# Reshaping a nanobody against the Tol-pal system-associated acyl-CoA thioesterase

The nanobody covered a patch of the Tol-pal system-associated acyl-CoA thioesterase where the exposed edge of a β-strand ran beside a helix. All structures and outcomes here were computed by a structure prediction model, and binding was never measured.

Target sequence: MPAHQFPVRVYYEDTDHGGVVYHANYLKFMERARTEFMRSRGVELDQCEAQFDVIFAVTTAHVHFIKPARFNELLTVHTSIKKCAGARIYFEQRISRQHADEPPCELIHADITVASISRHGAVRRIPQQLQQCLTT

Starting nanobody: EVQLVESGGGLVQPGGSLRLSCAASGFTGTLESMAWFRQAPGKEREFVAESVSSVAFIYGASVVGRFTMSRDDSKNTVYLQMNSLRAEDTAVYYCAAHIRDSSGIRYRYWGQGTLVTVSS

Predicted structure:
């Protein structure tokens, strides 16, 4: 399956005084992209919580920073699942930018693991209904 | 006053390992992140690694797979485990922190640095 793509425009609020995106904000861009990835697979996160008492929490994020993003650049967050097993989803995410008349440039490559937990923090297996959406 | 105290630098042979630490103290606001930078002679300061939460770590391209950052929130301390060291890792390693004060203003603070020399 091709990676899911989610566009993000860099605003001043995302950047330091030098116009460079704060490192923590790349994690926010990737979180939005994961939410939209789930939505594109028919998985609405508010309904997961209401119907299954399941939320997804990041347990590890290992991010390879290659180049900075700057104010007003249009980024694409690429999201795919490497593995979905038990109570965990293993995501691969990349962030690229496109300047006019240039090839796309990779900025970020990340391995992100989420765990399926109850709203009170207990580990939950991923419901079969959700697992089928994510793997097909 | 805010203090960032690095330790663990020294002389090591290529292929060796070192573990750096940095403890933050003397702040009244929120410690948002801690990071490692390095500066080799005649070069610009280079980003090495940053901890943006207890589970989220960001690494520069030159150190991915060789360096591992960790943190102990009870001590406001971060560590940098440096493995498979190479001559090009020779630099002064600086701890940095972002601290947000009660007015919402974010400041960056720097430690004094610790020298790492990788030489046979």
């Amino acid at each position: 399956m091709p990676a899911h793509q989610f566009p993000v425009r860099v605003y001043y609020e995302d950047t330091d005084h030098g116009g460079v995106v704060y490192h923590a904000n790349y994690l926010k861009f990737m979180e939005r992209a994961r939410t939209e990835f789930m939505r594109s697979r028919g998985v609405e996160l508010d309904q997961c919580e209401a119907q299954f008492d399941v939320i997804f929490a990041v347990t590890t994020a290992h991010v390879h920073f290659i180049k900075p993003a700057r104010f007003n650049e249009l980024l694409t967050v690429h999201t795919s699942i490497k593995k979905c097993a038990g109570a965990r989803i293993y995501f691969e995410q990349r962030i690229s930018r496109q300047h006019a008349d240039e090839p796309p440039c990779e900025l970020i490559h990340a391995d992100i693991t989420v765990a399926s937990i109850s709203r009170h923090g207990a580990v939950r297996r991923i419901p079969q209904q959700l697992q089928q959406c994510l793997t097909t | 006053e805010v203090q960032l105290v690095e330790s663990g630098g020294g002389l090591v042979q290529p292929g060796g390992s070192l573990r750096l630490s940095c403890a933050a103290s003397g702040f009244t606001g929120t410690l948002e992140s801690m990071a490692w930078f390095r500066q080799a002679p005649g070069k610009e300061r280079e980003f090495v690694a940053e901890s943006v939460s207890s589970v989220a770590f960001i690494y520069g391209a030159s150190v991915v797979g060789r360096f591992t950052m960790s943190r102990d929130d009870s001590k406001n301390t971060v560590y940098l485990q440096m493995n498979s060291l190479r001559a090009e890792d020779t630099a002064v390693y600086y701890c940095a922190a972002h601290i947000r004060d009660s007015s919402g203003i974010r400041y960056r603070y720097w430690g004094q640095g610790t020298l790492v020399t990788v030489s046979s």

Numbering runs sequentially along each chain and follows no antibody scheme. At the start, the binder's CDR2 residues Val55, Phe57 and Tyr59, with framework Ala61, made backbone hydrogen bonds along the target strand at Ala61, Val63 and Phe65. Binder Phe47, Glu50, Val52 and Ile58 gathered around His23 of the target helix, while Arg106 in CDR3 leaned on target Tyr22.

## Design 1: V52A and I58F

Together, V52A and I58F strengthened predicted binding. Binder Ile58 had touched target His23 and Val63, and the larger phenylalanine also reached Tyr26 and Leu27, plausibly filling the space between helix and strand. Binder Ala52 gave up nearly all of valine's helix contacts, while Ala56 settled against target Leu27. Both changes went into the new parent, the best design so far.

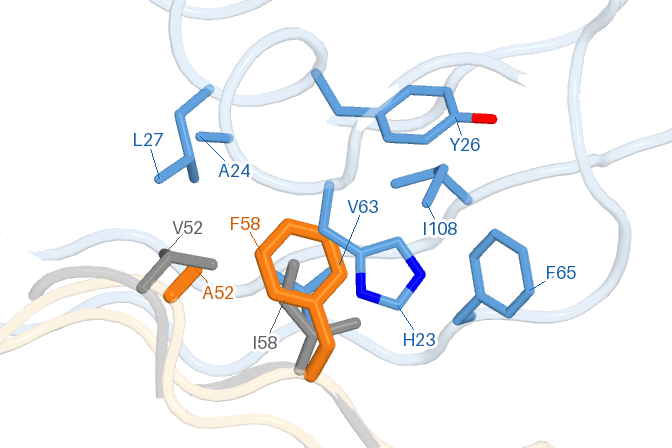
I58F and V52A near target His23, Tyr26, Leu27 and Val63, with old side chains gray, new ones orange and target residues blue. Only one of the repeated predictions is pictured each time, with dashes for its possible hydrogen bonds; some don't hold up in repeat predictions, and the text doesn't count them.

## Design 2: V55I and A56L

With V55I and A56L, the nanobody was far less likely to bind, by the model. In the parent, Val55 had rested on target Thr59 and Ala56 on target Leu27. Enlarging both may have crowded the loop, but no reliable complex emerged to inspect.

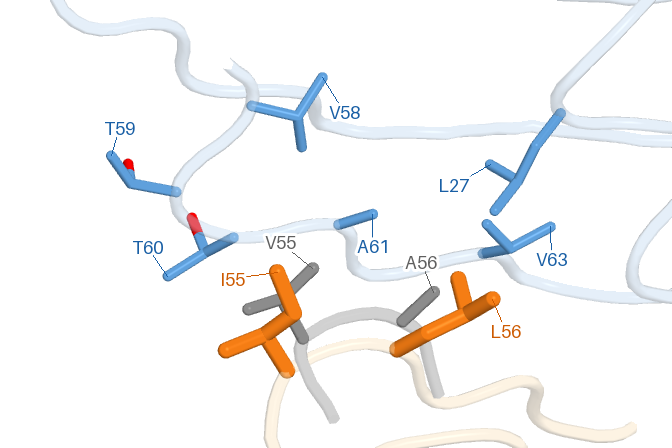
V55I and A56L beside target Leu27, Val58, Thr59 and Ala61.

## Design 3: F58I and H98N

Predicted binding weakened with F58I and H98N. Isoleucine kept target His23 and Val63 but fell short of Tyr26 and Leu27. Binder position 98, in CDR3, made no consistent contact with either side chain, so the missing ring seemed the likelier cause.

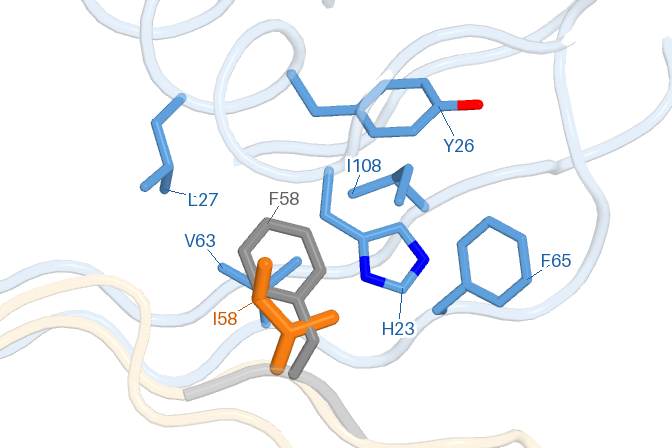
F58I among target His23, Tyr26, Leu27 and Val63.

## Design 4: F57Y and F58V

Pairing F57Y with F58V made predicted binding much weaker, and the model could not place the nanobody with confidence. Valine was probably too short to span the target's helix and strand as phenylalanine had, though this design could not separate the two changes.

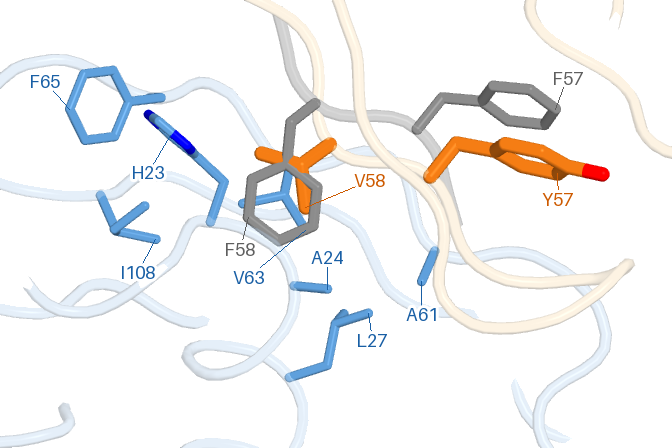
F58V and F57Y with target His23, Leu27, Ala61 and Val63.

## Design 5: Y59T

Y59T gave stronger predicted binding and was carried forward. Threonine preserved the backbone hydrogen bonds to target Val63 and Phe65 but shed tyrosine's contact with His62, and binder Ala61 now met target Ile66. Threonine favors extended backbones, so it may have suited the strand pairing better.

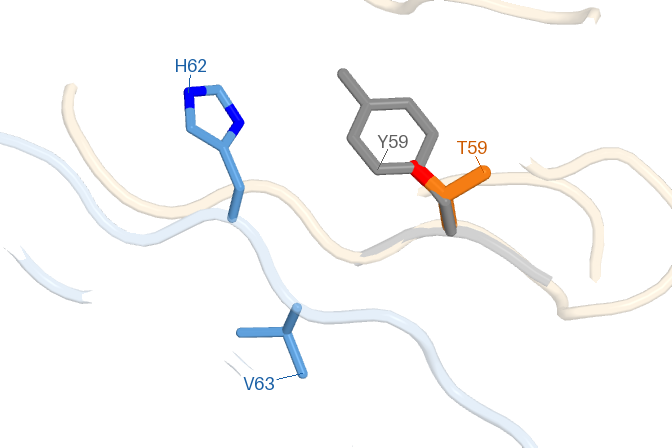
Y59T next to target His62 and Val63.

## Design 6: E50Q and T59M

E50Q and T59M left the design much less likely to bind, by the model. Binder Gln50 still hydrogen-bonded to target His23 but no longer pressed against it, and Met59 kept the backbone pairing. So small a shift hardly explained the drop, although losing glutamate's charge or threonine's strand preference might have mattered.

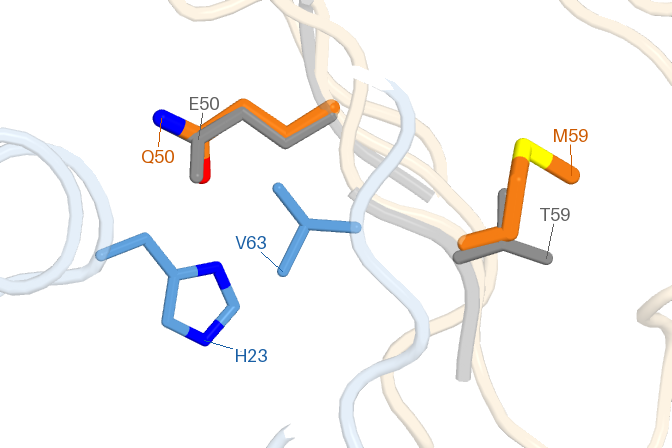
T59M and E50Q with target His23 and Val63.

## Design 7: F58D

F58D sharply weakened predicted binding and left no dependable pose. The parent's ring had lain among target His23, Tyr26, Leu27 and Val63. A short carboxylate would presumably fill that largely nonpolar pocket poorly and pay heavily for shedding its water.

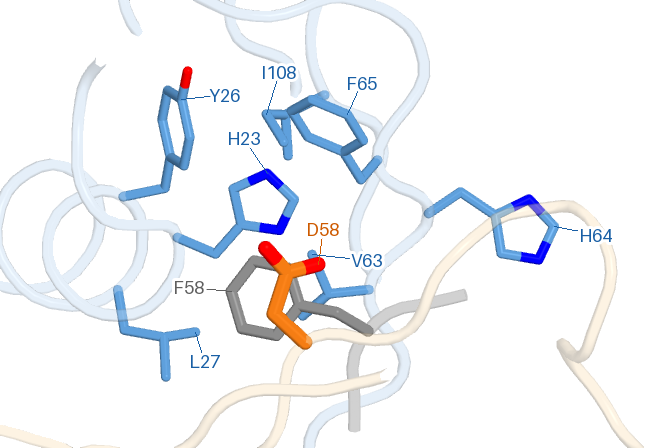
F58D amid target His23, Tyr26, Leu27, Val63 and Phe65.

## Design 8: F57G and T59Y

After F57G and T59Y, the model found binding far less likely and settled on no convincing complex. Binder Tyr59 had been tolerated in design 1, which was otherwise identical except at position 57, so suspicion fell on glycine. Its flexibility may have loosened the backbone that paired with target Ala61 and Val63.

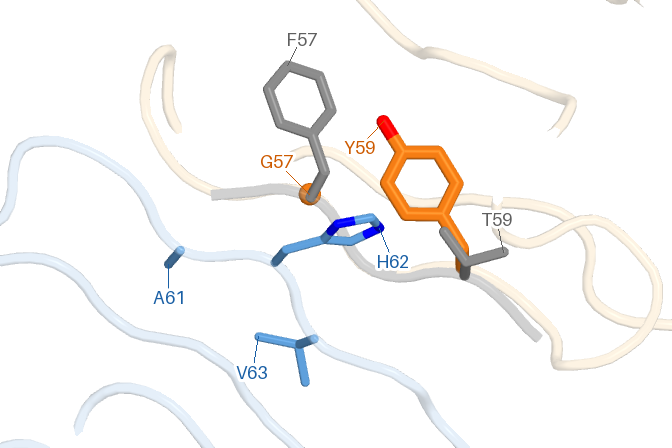
T59Y and F57G along target Ala61, His62 and Val63.

## Design 9: A56L

On its own, A56L made predicted binding much weaker, with no trustworthy placement of the binder. Alanine had fitted against target Leu27, apparently with little room to spare. Leucine could therefore have accounted for design 2, leaving the effect of V55I unknown.

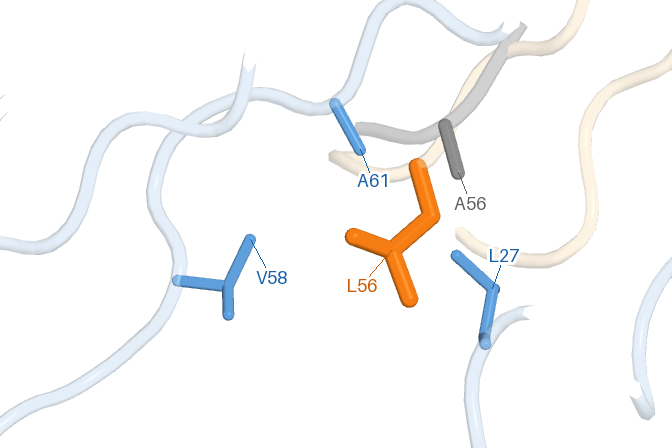
A56L near target Leu27, Val58 and Ala61.

## Design 10: F57Y and H98L

Combining F57Y with H98L made binding more likely, by the model, and both joined the parent. Binder Tyr57 retained the backbone bonds to target Ala61 and Val63. Leu98 laid a nonpolar side chain against target Tyr22, where histidine had made no lasting contact. That was a plausible source of the gain, though neither change was tested alone. Tolerance of Tyr57 also pointed to F58V as the trouble in design 4.

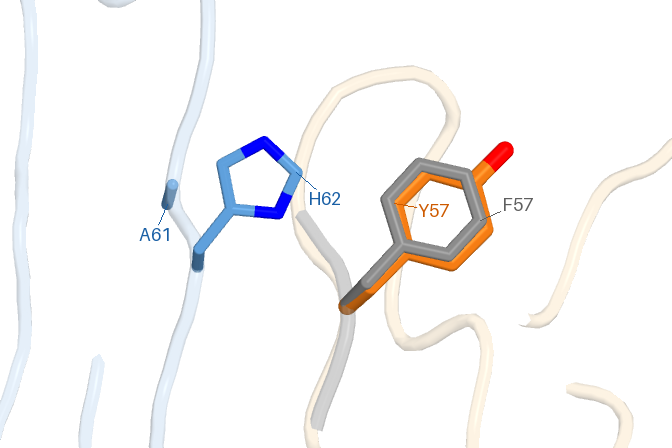
F57Y beside target Ala61 and His62.

## Design 11: F58I and T59Y

Restoring two starting residues through F58I and T59Y greatly weakened predicted binding. The parent's Phe58 by now reached target Ile108, and isoleucine lost that contact along with Tyr26 and Leu27. Binder Tyr59 held its backbone bonds, but Glu50 released target His23 and binder Ala61 left target Ile66, suggesting a wider loosening.

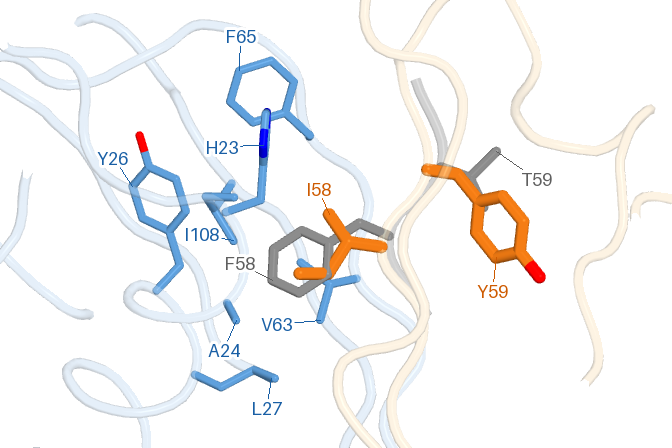
F58I and T59Y with target His23, Tyr26, Leu27, Val63 and Ile108.

## Design 12: Y57F and F58I

The design carrying Y57F and F58I was far less likely to bind, by the model. Binder Phe57 lost its backbone bonds and only grazed target Ala61, while Ile58 sat against target Leu27, Val63 and Phe65, away from His23. Binder Val55 and Ala56 also lost their holds, as though that end of the loop had peeled away.

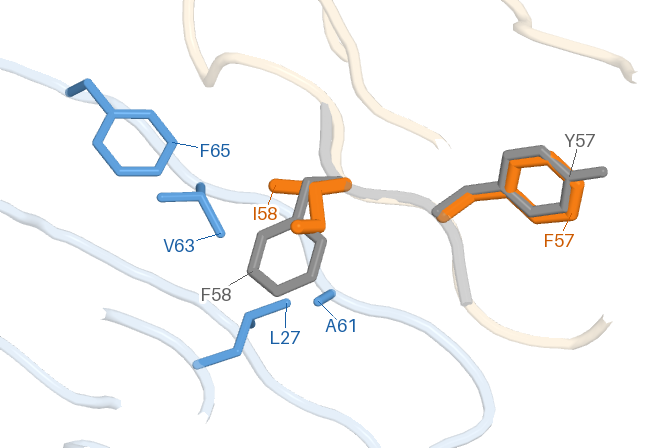
F58I and Y57F near target Leu27, Ala61, Val63 and Phe65, with the old binder superimposed on the new pose.

## Design 13: V55P

Predicted binding fell steeply with V55P. Proline still touched target Thr59, but the backbone hydrogen bond to target Ala61 disappeared, as did binder Ala61's contact with target Ile66. Proline lacks an amide hydrogen and constrains the backbone, either of which could have disrupted the pairing.

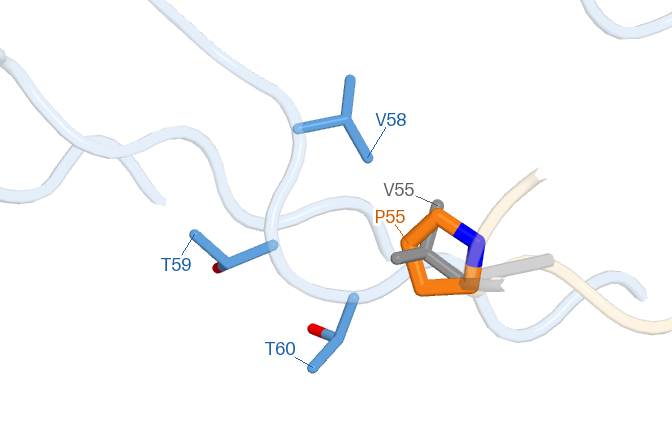
V55P alongside target Val58, Thr59 and Thr60.

## Design 14: F58I

F58I by itself gave much weaker predicted binding. Isoleucine retained target His23, Leu27 and Val63 but missed Tyr26 and Ile108. Binder Glu50 traded its hydrogen bond with target His23 for one to the Ala24 backbone, binder Arg106 bonded to the backbone of target Glu13, and binder Arg100 approached the like-charged target Lys28. The ring thus seemed both to fill the pocket and to seat the rest of the nanobody.

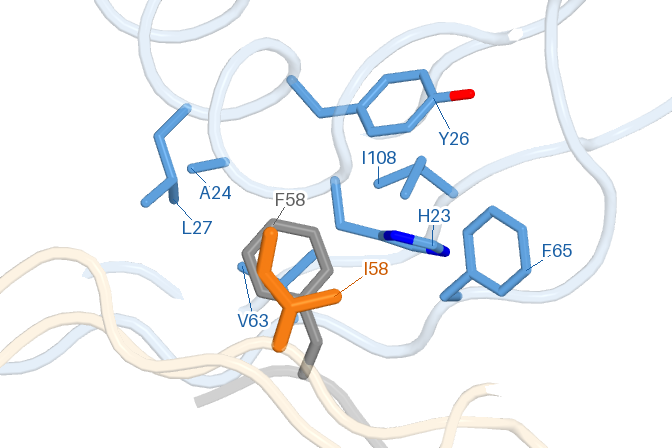
F58I surrounded by target His23, Ala24, Tyr26, Leu27, Val63 and Ile108.

## Design 15: F58Y

With F58Y, binding became much less likely in the model. Tyrosine kept most of the ring's contacts and added a hydrogen bond to the backbone of target His23, but lost Ile108. The new bond probably did not repay the cost of fitting a hydroxyl into a snug, greasy site.

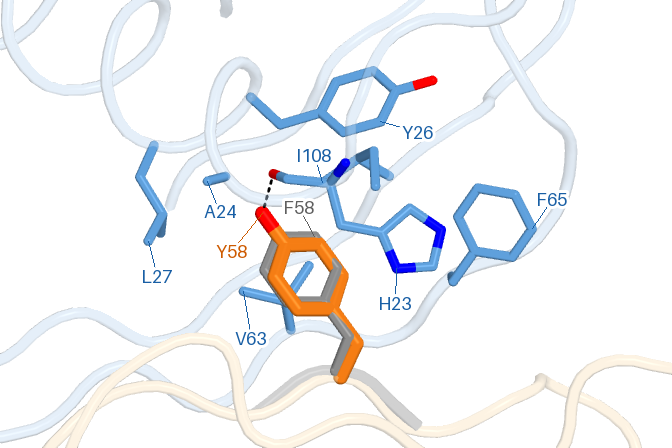
F58Y among target His23, Tyr26, Leu27, Val63 and Ile108.

## Design 16: A52V

The reversion A52V strengthened predicted binding and was kept. Binder Ala52 had only brushed target Leu27, whereas valine rested on His23 and Ala24. Better coverage of the helix apparently outweighed the lost contact between binder Ala56 and target Leu27. In hindsight, the gain in design 1 probably came from I58F.

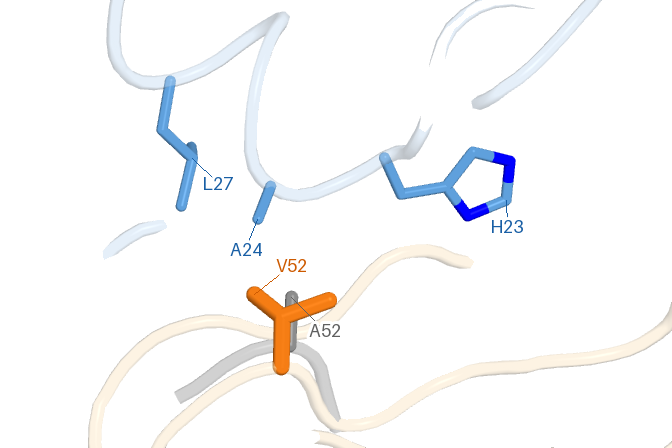
A52V facing target His23, Ala24 and Leu27.

## Design 17: F58A and T59I

F58A with T59I produced far weaker predicted binding and no well-defined complex. In this parent, Phe58 touched target Phe65 as well as its earlier partners, and a methyl group would have left most of that space empty. Any contribution from binder Ile59 could not be separated out.

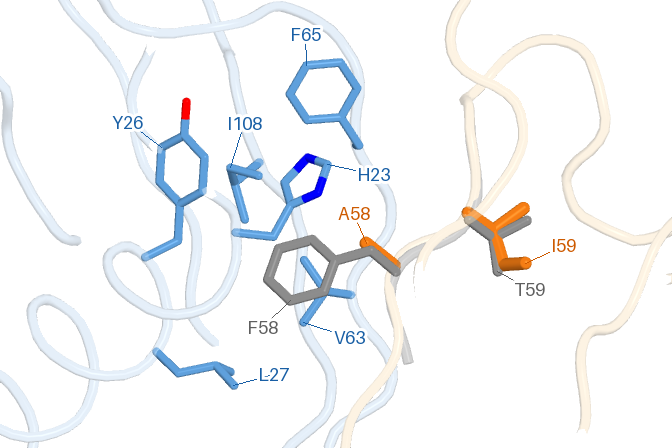
F58A and T59I with target His23, Tyr26, Val63, Phe65 and Ile108.

## Design 18: F58M and T59Y

The model rated the design with F58M and T59Y much less likely to bind. Methionine reached target His23, Tyr26, Val63 and Phe65 but missed Leu27 and Ile108, while binder Tyr59 maintained the backbone pairing. A flexible chain may have replaced the flat ring poorly, although undoing the favorable Y59T could also have contributed.

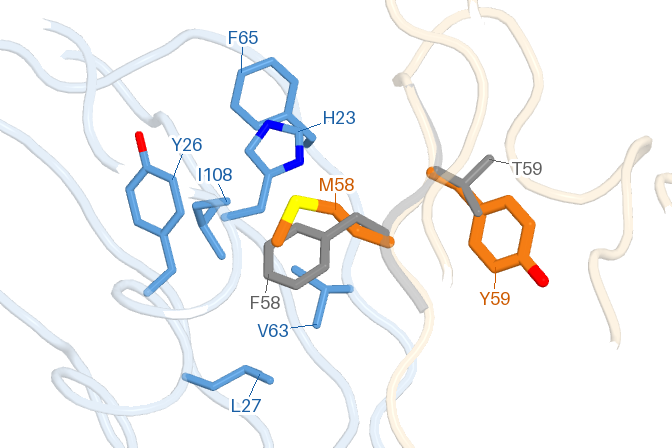
F58M and T59Y near target His23, Tyr26, Leu27, Phe65 and Ile108.

## The resulting nanobody and the target's preferences

Design 16 was the best overall, with a confidently modelled interface and much stronger predicted binding than the starting nanobody. It carried F57Y, I58F, Y59T and H98L, with position 52 back at valine.

Final sequence: EVQLVESGGGLVQPGGSLRLSCAASGFTGTLESMAWFRQAPGKEREFVAESVSSVAYFTGASVVGRFTMSRDDSKNTVYLQMNSLRAEDTAVYYCAALIRDSSGIRYRYWGQGTLVTVSS

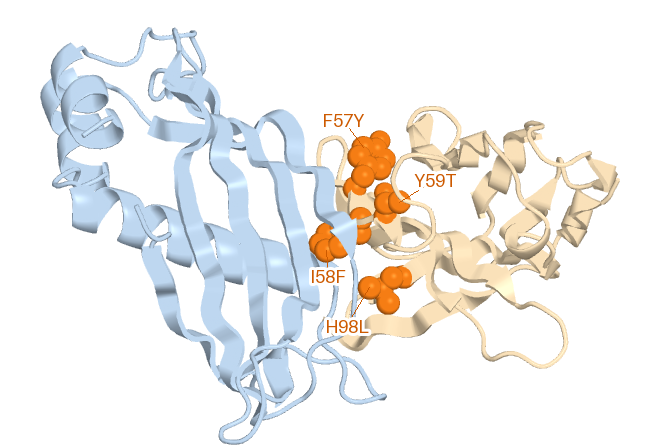
The whole final complex, with the target pale blue, the binder pale orange and the side chains changed by F57Y, I58F, Y59T and H98L as orange spheres.

The predictions favored a binder whose positions 55, 57, 59 and 61 paired backbone to backbone with the target strand, with phenylalanine at 58 wedged between that strand and the helix. Strand-friendly side chains suited the pairing: valine at 55, an aromatic at 57 and threonine at 59, with a small alanine at 56. Around this core, the best model placed binder Phe47, Glu50 and Val52 against target His23, and binder Leu98 and Arg106 against target Tyr22.

The predictions argued against proline at binder position 55, the bulk of leucine at 56 and probably glycine at 57. Above all, they favored keeping Phe58, since every design that replaced it, whether with an aliphatic, flexible, charged or hydroxyl-bearing side chain, had weaker predicted binding than its parent.